A lone histidine stood out among the leucines, valines and alanines of the largely helical site on this target, a DUF7674 family protein from Enterobacterales. Its partner was a 63-residue minibinder. All structures and binding effects described here were predicted by computation, and none was measured.

Target sequence: MLSDDFLMRQSLLFSLVGKALVNQLASLNHSEKSALFQHIETGMRSDNDELATAVATGLVESLVTASDENESVWKEIEAYLHVESKKHALAWKNFGQ

Starting binder: MTEKEFLRFAGEAVYILAKAQGDPDFEMSEEEWEEMKENPEEILEFMFRFLEKTNGIEIYELL

Computed backbone of the complex, before any changes:
Amino acid sequence: MLSDDFLMRQSLLFSLVGKALVNQLASLNHSEKSALFQHIETGMRSDNDELATAVATGLVESLVTASDENESVWKEIEAYLHVESKKHALAWKNFGQ
Amino acid sequence: MTEKEFLRFAGEAVYILAKAQGDPDFEMSEEEWEEMKENPEEILEFMFRFLEKTNGIEIYELL
């Protein structure tokens, strides 16, 4: 089993990626957004539970947090999220509200 | 189930963002990315350079 320190560092790194995605979202075209959000869903569905957890708690949650003050940005993210990533994002958003 | 898997996953997302941005400081061909993804330390260095420079994020502010 991977150490807690390692997993926390990976979760932090993944959260930075999510923040970067939100900061850049408006400049991405449809193909780029589709590729990114499919990649996120692939991570959410990974057979590696620890990777899927880092994607969920680091990357996906950061999409919610970074878009918190801009409803139009959140609605675009929600529209691109796939099944598992959207489920987690909505759960997190409702929990934090 | 190794650190490499985590870094490849995150690095692929950063590669897509960097490619879309078109900044020559982060320009990388698909062939260069395919080589880098086999080396976790190179992936991490690339990601730190990108995340710190292009988004104004300083690592120590998050720790």
């Amino acid at each position: 089993m991977l150490s807690d320190d390692f997993l926390m560092r990976q979760s932090l790194l993944f959260s930075l990626v999510g923040k970067a995605l939100v900061n850049q979202l408006a400049s991405l075209n449809h193909s780029e957004k589709s590729a990114l959000f499919q990649h996120i869903e692939t991570g959410m569905r990974s057979d590696n539970d620890e990777l899927a957890t880092a994607v969920a708690t680091g990357l996906v949650e950061s999409l919610v947090t970074a878009s918190d003050e801009n409803e139009s940005v959140w609605k675009e993210i929600e529209a691109y999220l796939h099944v598992e990533s959207k489920k987690h994002a909505l759960a997190w958003k409702n929990f934090g509200q | 189930m190794t650190e490499k898997e985590f870094l490849r996953f995150a690095g692929e997302a950063v590669y897509i963002l960097a490619k879309a941005q078109g900044d020559p400081d982060f320009e990388m061909s698909e062939e260069e990315w395919e080589e880098m993804k086999e080396n976790p330390e190179e992936i991490l260095e690339f990601m730190f350079r990108f995340l710190e420079k292009t988004n104004g994020i300083e690592i120590y502010e998050l720790l």

The binder's first helix laid Phe6 against a target patch including Phe14, Leu51 and Ala54, and Phe9 against the target's Phe14 and that histidine, His39. Its third helix and tail covered the target from Leu12 to Ala20. Each candidate carried mutations in the binder and was compared with the baseline, the best design up to that point.

The first candidate combined F50Q and L51M in the third helix, where Phe50 grazed the target's Gln24 and Leu51 rested on its Leu16 and Val17. Predicted affinity fell. Met51 kept the same partners, while Gln50 had no lasting ones. Losing an aromatic ring or introducing a more flexible chain could each have been responsible.

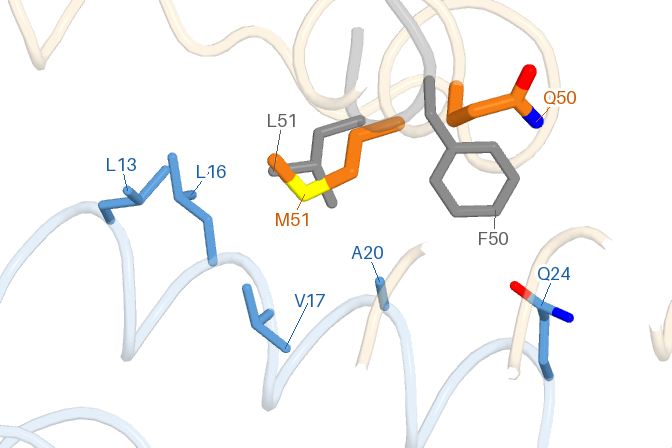
F50Q and L51M near target Leu16, Val17 and Gln24, with old side chains gray, new ones orange and target residues blue. Throughout, dashed lines are the polar contacts of just the one model drawn; the text counts only contacts that most of the models share.

L17I altered a first-helix leucine that touched the target's Ala20, Leu21, Gln24, Leu28 and Leu36. The prediction was essentially unchanged. Isoleucine let go of Ala20 and Leu28 and lost a hydrogen bond to Gln24, but new contacts from binder Thr54 and Asn55 may have compensated. Like every tie, this left the baseline in place.

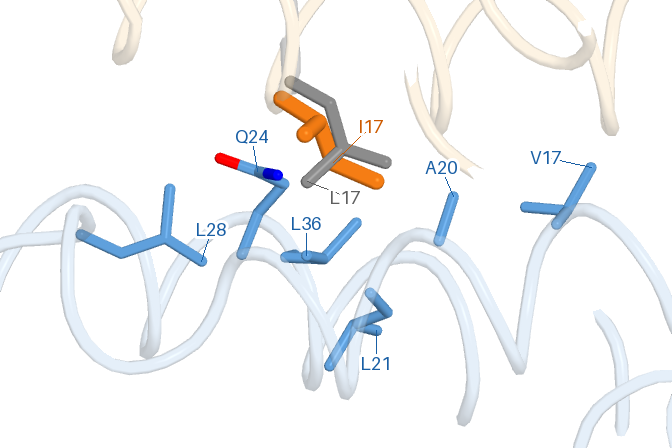
L17I among target Ala20, Leu21, Gln24, Leu28 and Leu36.

A13Y replaced a first-helix alanine lying just within reach of the target's Val17, Leu36 and His39. The modelled interface deteriorated. Tyrosine reached those residues plus Leu21, Ile40 and Leu59, and hydrogen-bonded to Val17's backbone, yet binder Leu17 lost its backbone bond to target Gln24. The ring was probably too bulky, a reminder that more contact need not mean a better fit.

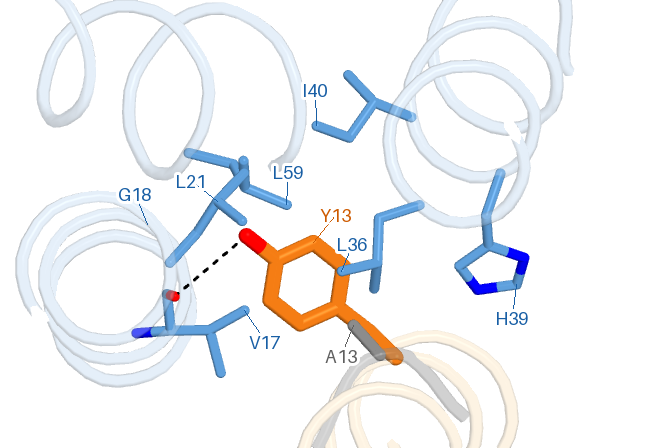
A13Y with target Val17, Leu21, Leu36, His39, Ile40 and Leu59.

Next came L44F with L62S. Third-helix Leu44 brushed the target's Leu13, and Leu62 in the tail leaned on its Leu12. The predicted effect was neutral. Phe44 made no steady contact and Ser62 only faint ones, while binder Thr54 and Asn55 gained some. Neither leucine seemed essential.

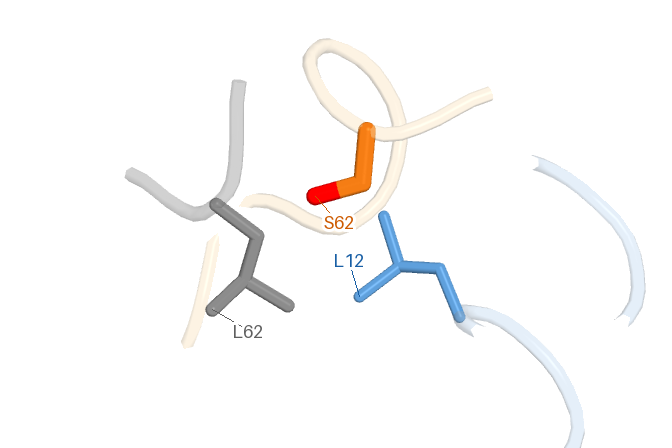
L62S beside target Leu12, with the old binder overlaid on the new pose.

I59L changed a tail residue lying against the target's Leu16. Predicted affinity held level. Leucine did not maintain the contact, which suggests it had been worth little.

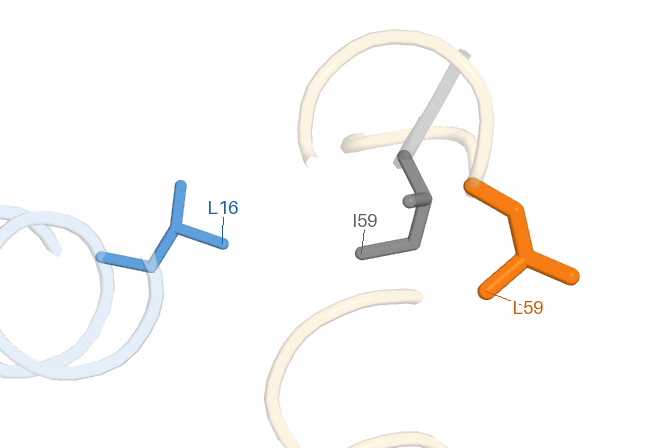
I59L and target Leu16.

F9L and A13Q arrived together. Phe9 spanned the target's Phe14, His39, Gly43, Leu51 and Val55, while Ala13 skimmed its Val17, Leu36 and His39. This candidate came out far behind in the prediction. Leu9 retained only Phe14 and His39, and binder Phe6 lost some partners. Gln13 met Val17 and Leu36, bonding to the latter's backbone. Shrinking the ring and placing an amide among hydrophobic residues were both plausible costs, but could not be separated.

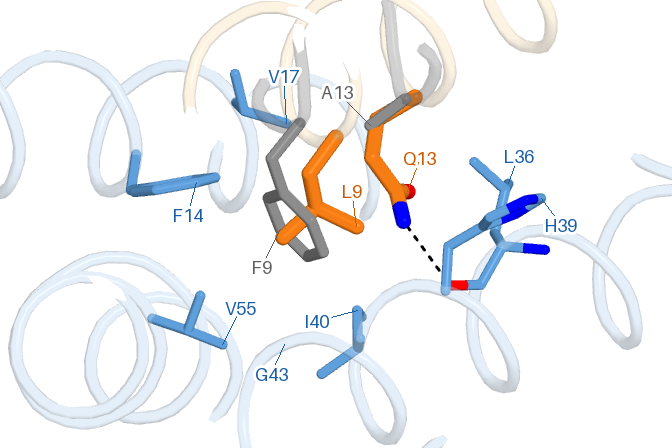
F9L and A13Q with target Phe14, Val17, Leu36, His39, Gly43 and Val55.

L7N and E12I affected the first helix, where Leu7 lightly met the target's Gln10 and Leu13, and Glu12 lay along its His39. Modelled binding hardly moved. Asn7 still grazed Gln10 and Ile12 still touched His39, so that contact apparently needed no negative charge.

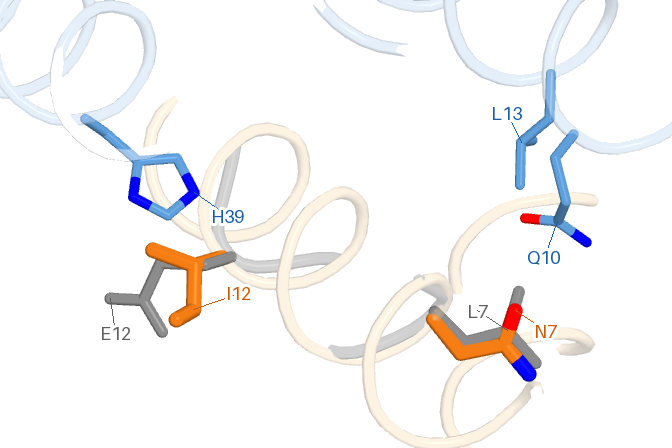
L7N and E12I near target Gln10, Leu13 and His39.

E5S shortened a first-helix glutamate that hydrogen-bonded to the target's Asn48 and touched its Leu51. Predicted affinity stayed about the same. Serine held neither contact. A hydrogen bond at an interface edge often earns little, because water can substitute for it.

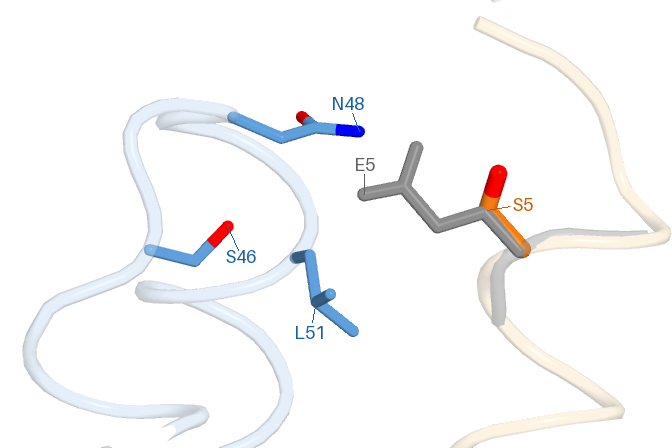
E5S near target Ser46, Asn48 and Leu51.

E5M and F9Y changed that same glutamate and the ring lodged between the target's Phe14 and His39. The result was a predicted tie. Met5 lay on Asn48 and Leu51 without the hydrogen bond. Tyr9 preserved the phenylalanine's contacts and added a hydrogen bond to His39's backbone, consistent with the ring mattering more than the hydroxyl.

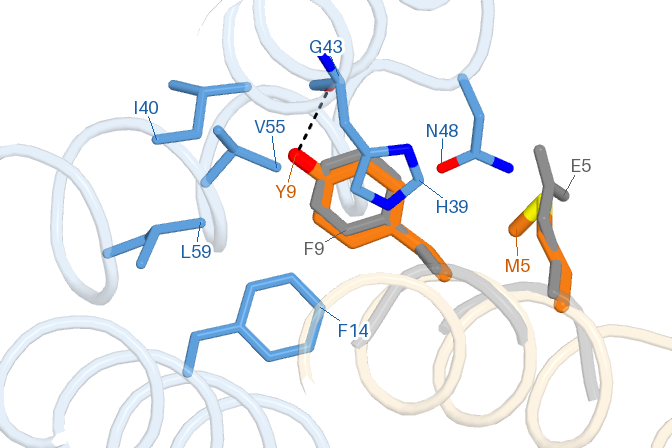
E5M and F9Y with target Phe14, His39, Gly43, Asn48 and Val55.

A13I returned to the alanine only marginally in touch with the target's Val17, Leu36 and His39. Predicted affinity rose, and this candidate became the baseline. Isoleucine settled against those residues and reached Leu59, although binder Leu17 lost contact with target Leu36. A medium-sized hydrophobic chain likely filled the space alanine left, without tyrosine's bulk or glutamine's polarity.

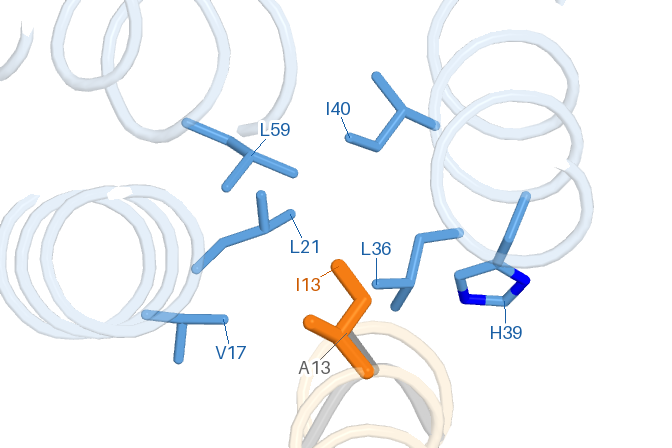
A13I among target Val17, Leu36, His39 and Leu59.

With Ile13 in place, I57V trimmed a tail residue that just brushed the target's Leu16. The modelled interface was no better or worse. Valine lost that contact, and binder Leu62 slipped off target Leu12, suggesting a loosely engaged tail.

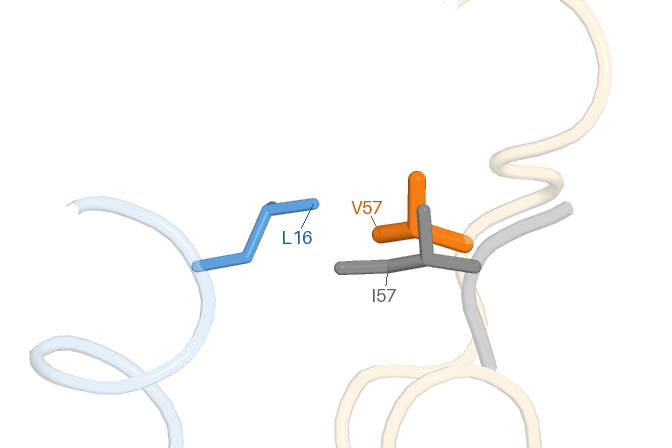
I57V and target Leu16.

M47F swapped a third-helix methionine resting on the target's Leu13. It was predicted to diminish binding. Phenylalanine still touched Leu13, now joined by binder Leu62, so the contacts did not explain the loss. Perhaps the rigid ring fitted less well than a pliable chain.

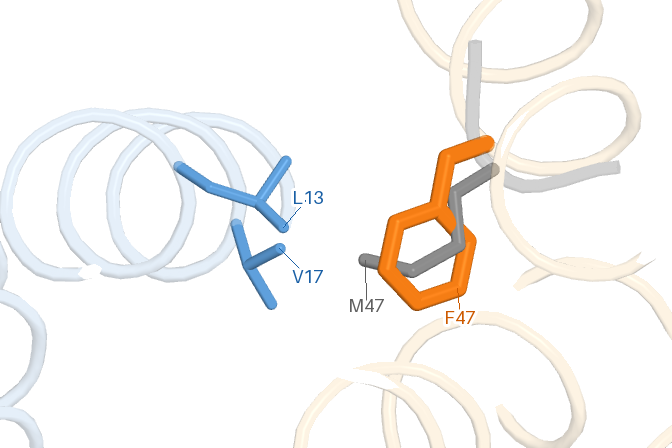
M47F beside target Leu13 and Val17.

N55R was paired with L62F. Asn55, in the third helix, touched the target's Ala20 and hydrogen-bonded to its Asn23, while Leu62 met its Leu12. The pair drew level in the prediction. Arg55 gave up the bond and lay along Lys19 and Ala20, where like charge may have offset the added contact. Phe62 stayed on Leu12.

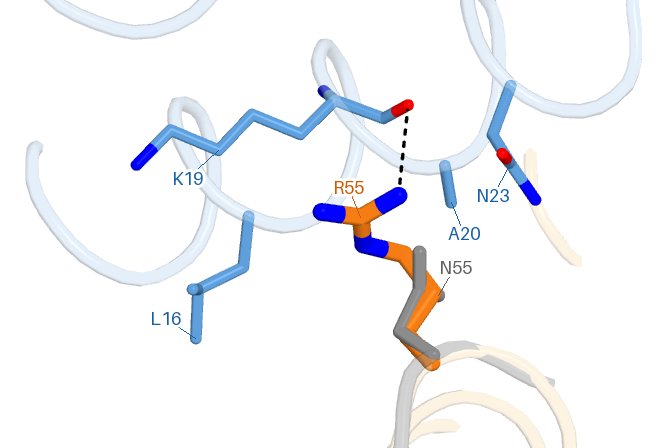
N55R with target Leu16, Lys19, Ala20 and Asn23.

L62I then changed the tail leucine on target Leu12 by itself. Predicted binding was unaltered. Isoleucine additionally reached Leu16, but this peripheral contact apparently added little.

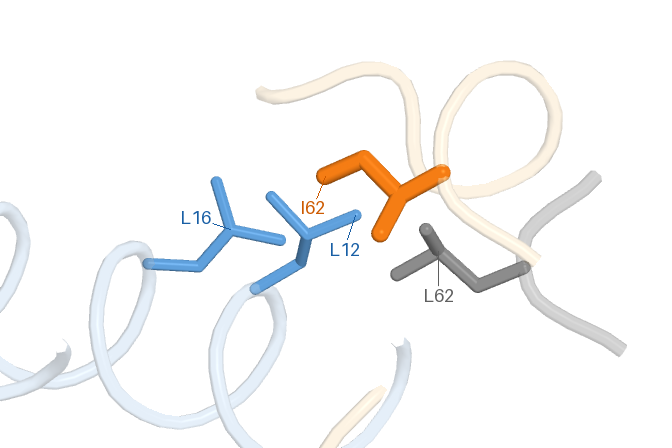
L62I with target Leu12 and Leu16.

L62Q made the same neighbor of target Leu12 polar. The predicted effect was negligible. Glutamine kept the contact, while binder Asn55 lost its bond to target Asn23. Position 62 seemed indifferent to side-chain chemistry.

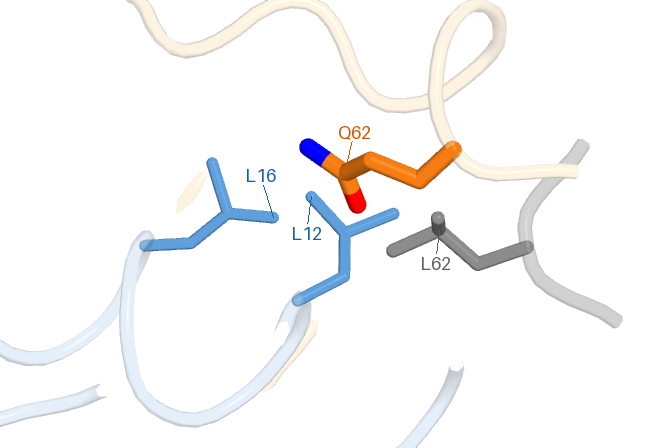
L62Q near target Leu12 and Leu16.

L7Y and N55L replaced the leucine skimming the target's Gln10 and Leu13 and the asparagine contacting its Ala20 and Asn23. The modelled interface improved, and both mutations entered the baseline. Tyr7 lay against Leu13. Leu55 traded the hydrogen bond for contact with Leu16 and Lys19 while keeping Ala20, and binder Ile59 also engaged Leu16. Better coverage of nonpolar surface was the likely reason, though neither mutation was tested alone.

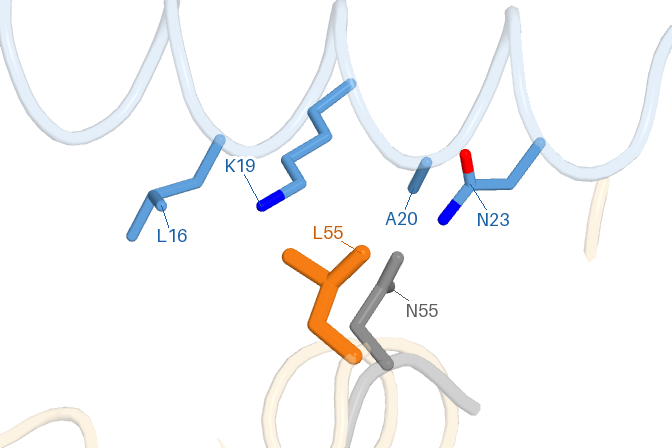
N55L with target Leu16, Lys19, Ala20 and Asn23.

I59V and L62I modified the tail, where Ile59 rested on the target's Leu16 and Leu62 now only grazed its Leu12 and Leu16. Predicted affinity showed no real shift. Val59 released Leu16 as Ile62 took it up, plausibly an even exchange.

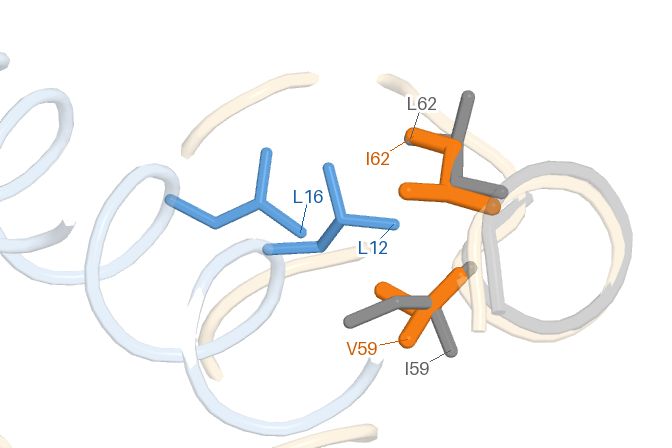
I59V and L62I near target Leu12 and Leu16.

E12Y put a ring in place of the glutamate alongside target His39. The prediction stayed flat. Tyrosine touched the same histidine and nothing new, so, as with isoleucine, this position seemed to have little more to offer.

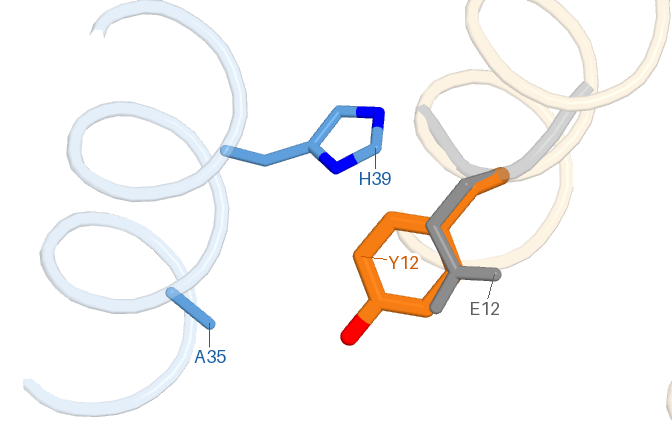
E12Y beside target Ala35 and His39.

The best design overall carried A13I, L7Y and N55L. It came out far ahead of the starting binder in the prediction, with a confidently modelled interface.

Final binder: MTEKEFYRFAGEIVYILAKAQGDPDFEMSEEEWEEMKENPEEILEFMFRFLEKTLGIEIYELL

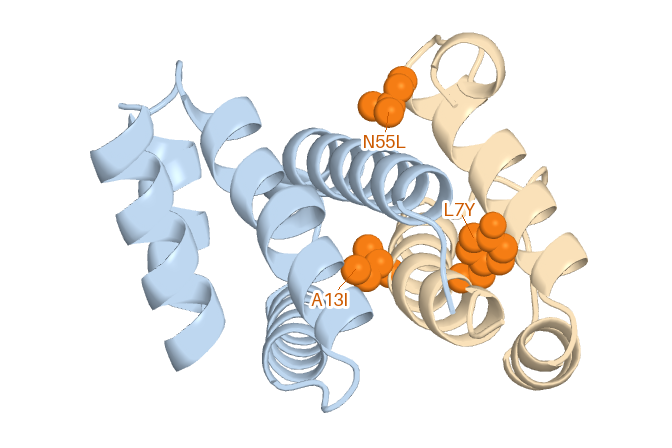
The final complex, with the target pale blue, the binder pale orange and the side chains that differ from the start as orange spheres.

For this target, the predictions favored well-fitted hydrophobic contact over extra hydrogen bonds. The binder's first helix carried most of the interface. Phe6, never varied, touched a broad patch around target Phe14 and Leu51. Position 9 suited an aromatic ring, phenylalanine or tyrosine, between target Phe14 and His39. Position 13 did best with a medium-sized aliphatic chain against target Val17, Leu36 and His39, and position 17 accepted leucine or isoleucine near target Leu21 and Gln24. Along the target's Leu13-to-Ala20 stretch, the predictions favored keeping binder Met47, Phe50 and Leu51 and adding Tyr7 with Leu55.

They argued against tyrosine at binder position 13, phenylalanine at 47, and the pairs F9L with A13Q and F50Q with L51M. Binder positions 5, 12, 57, 59 and 62 tolerated the substitutions tried, with no predicted gain.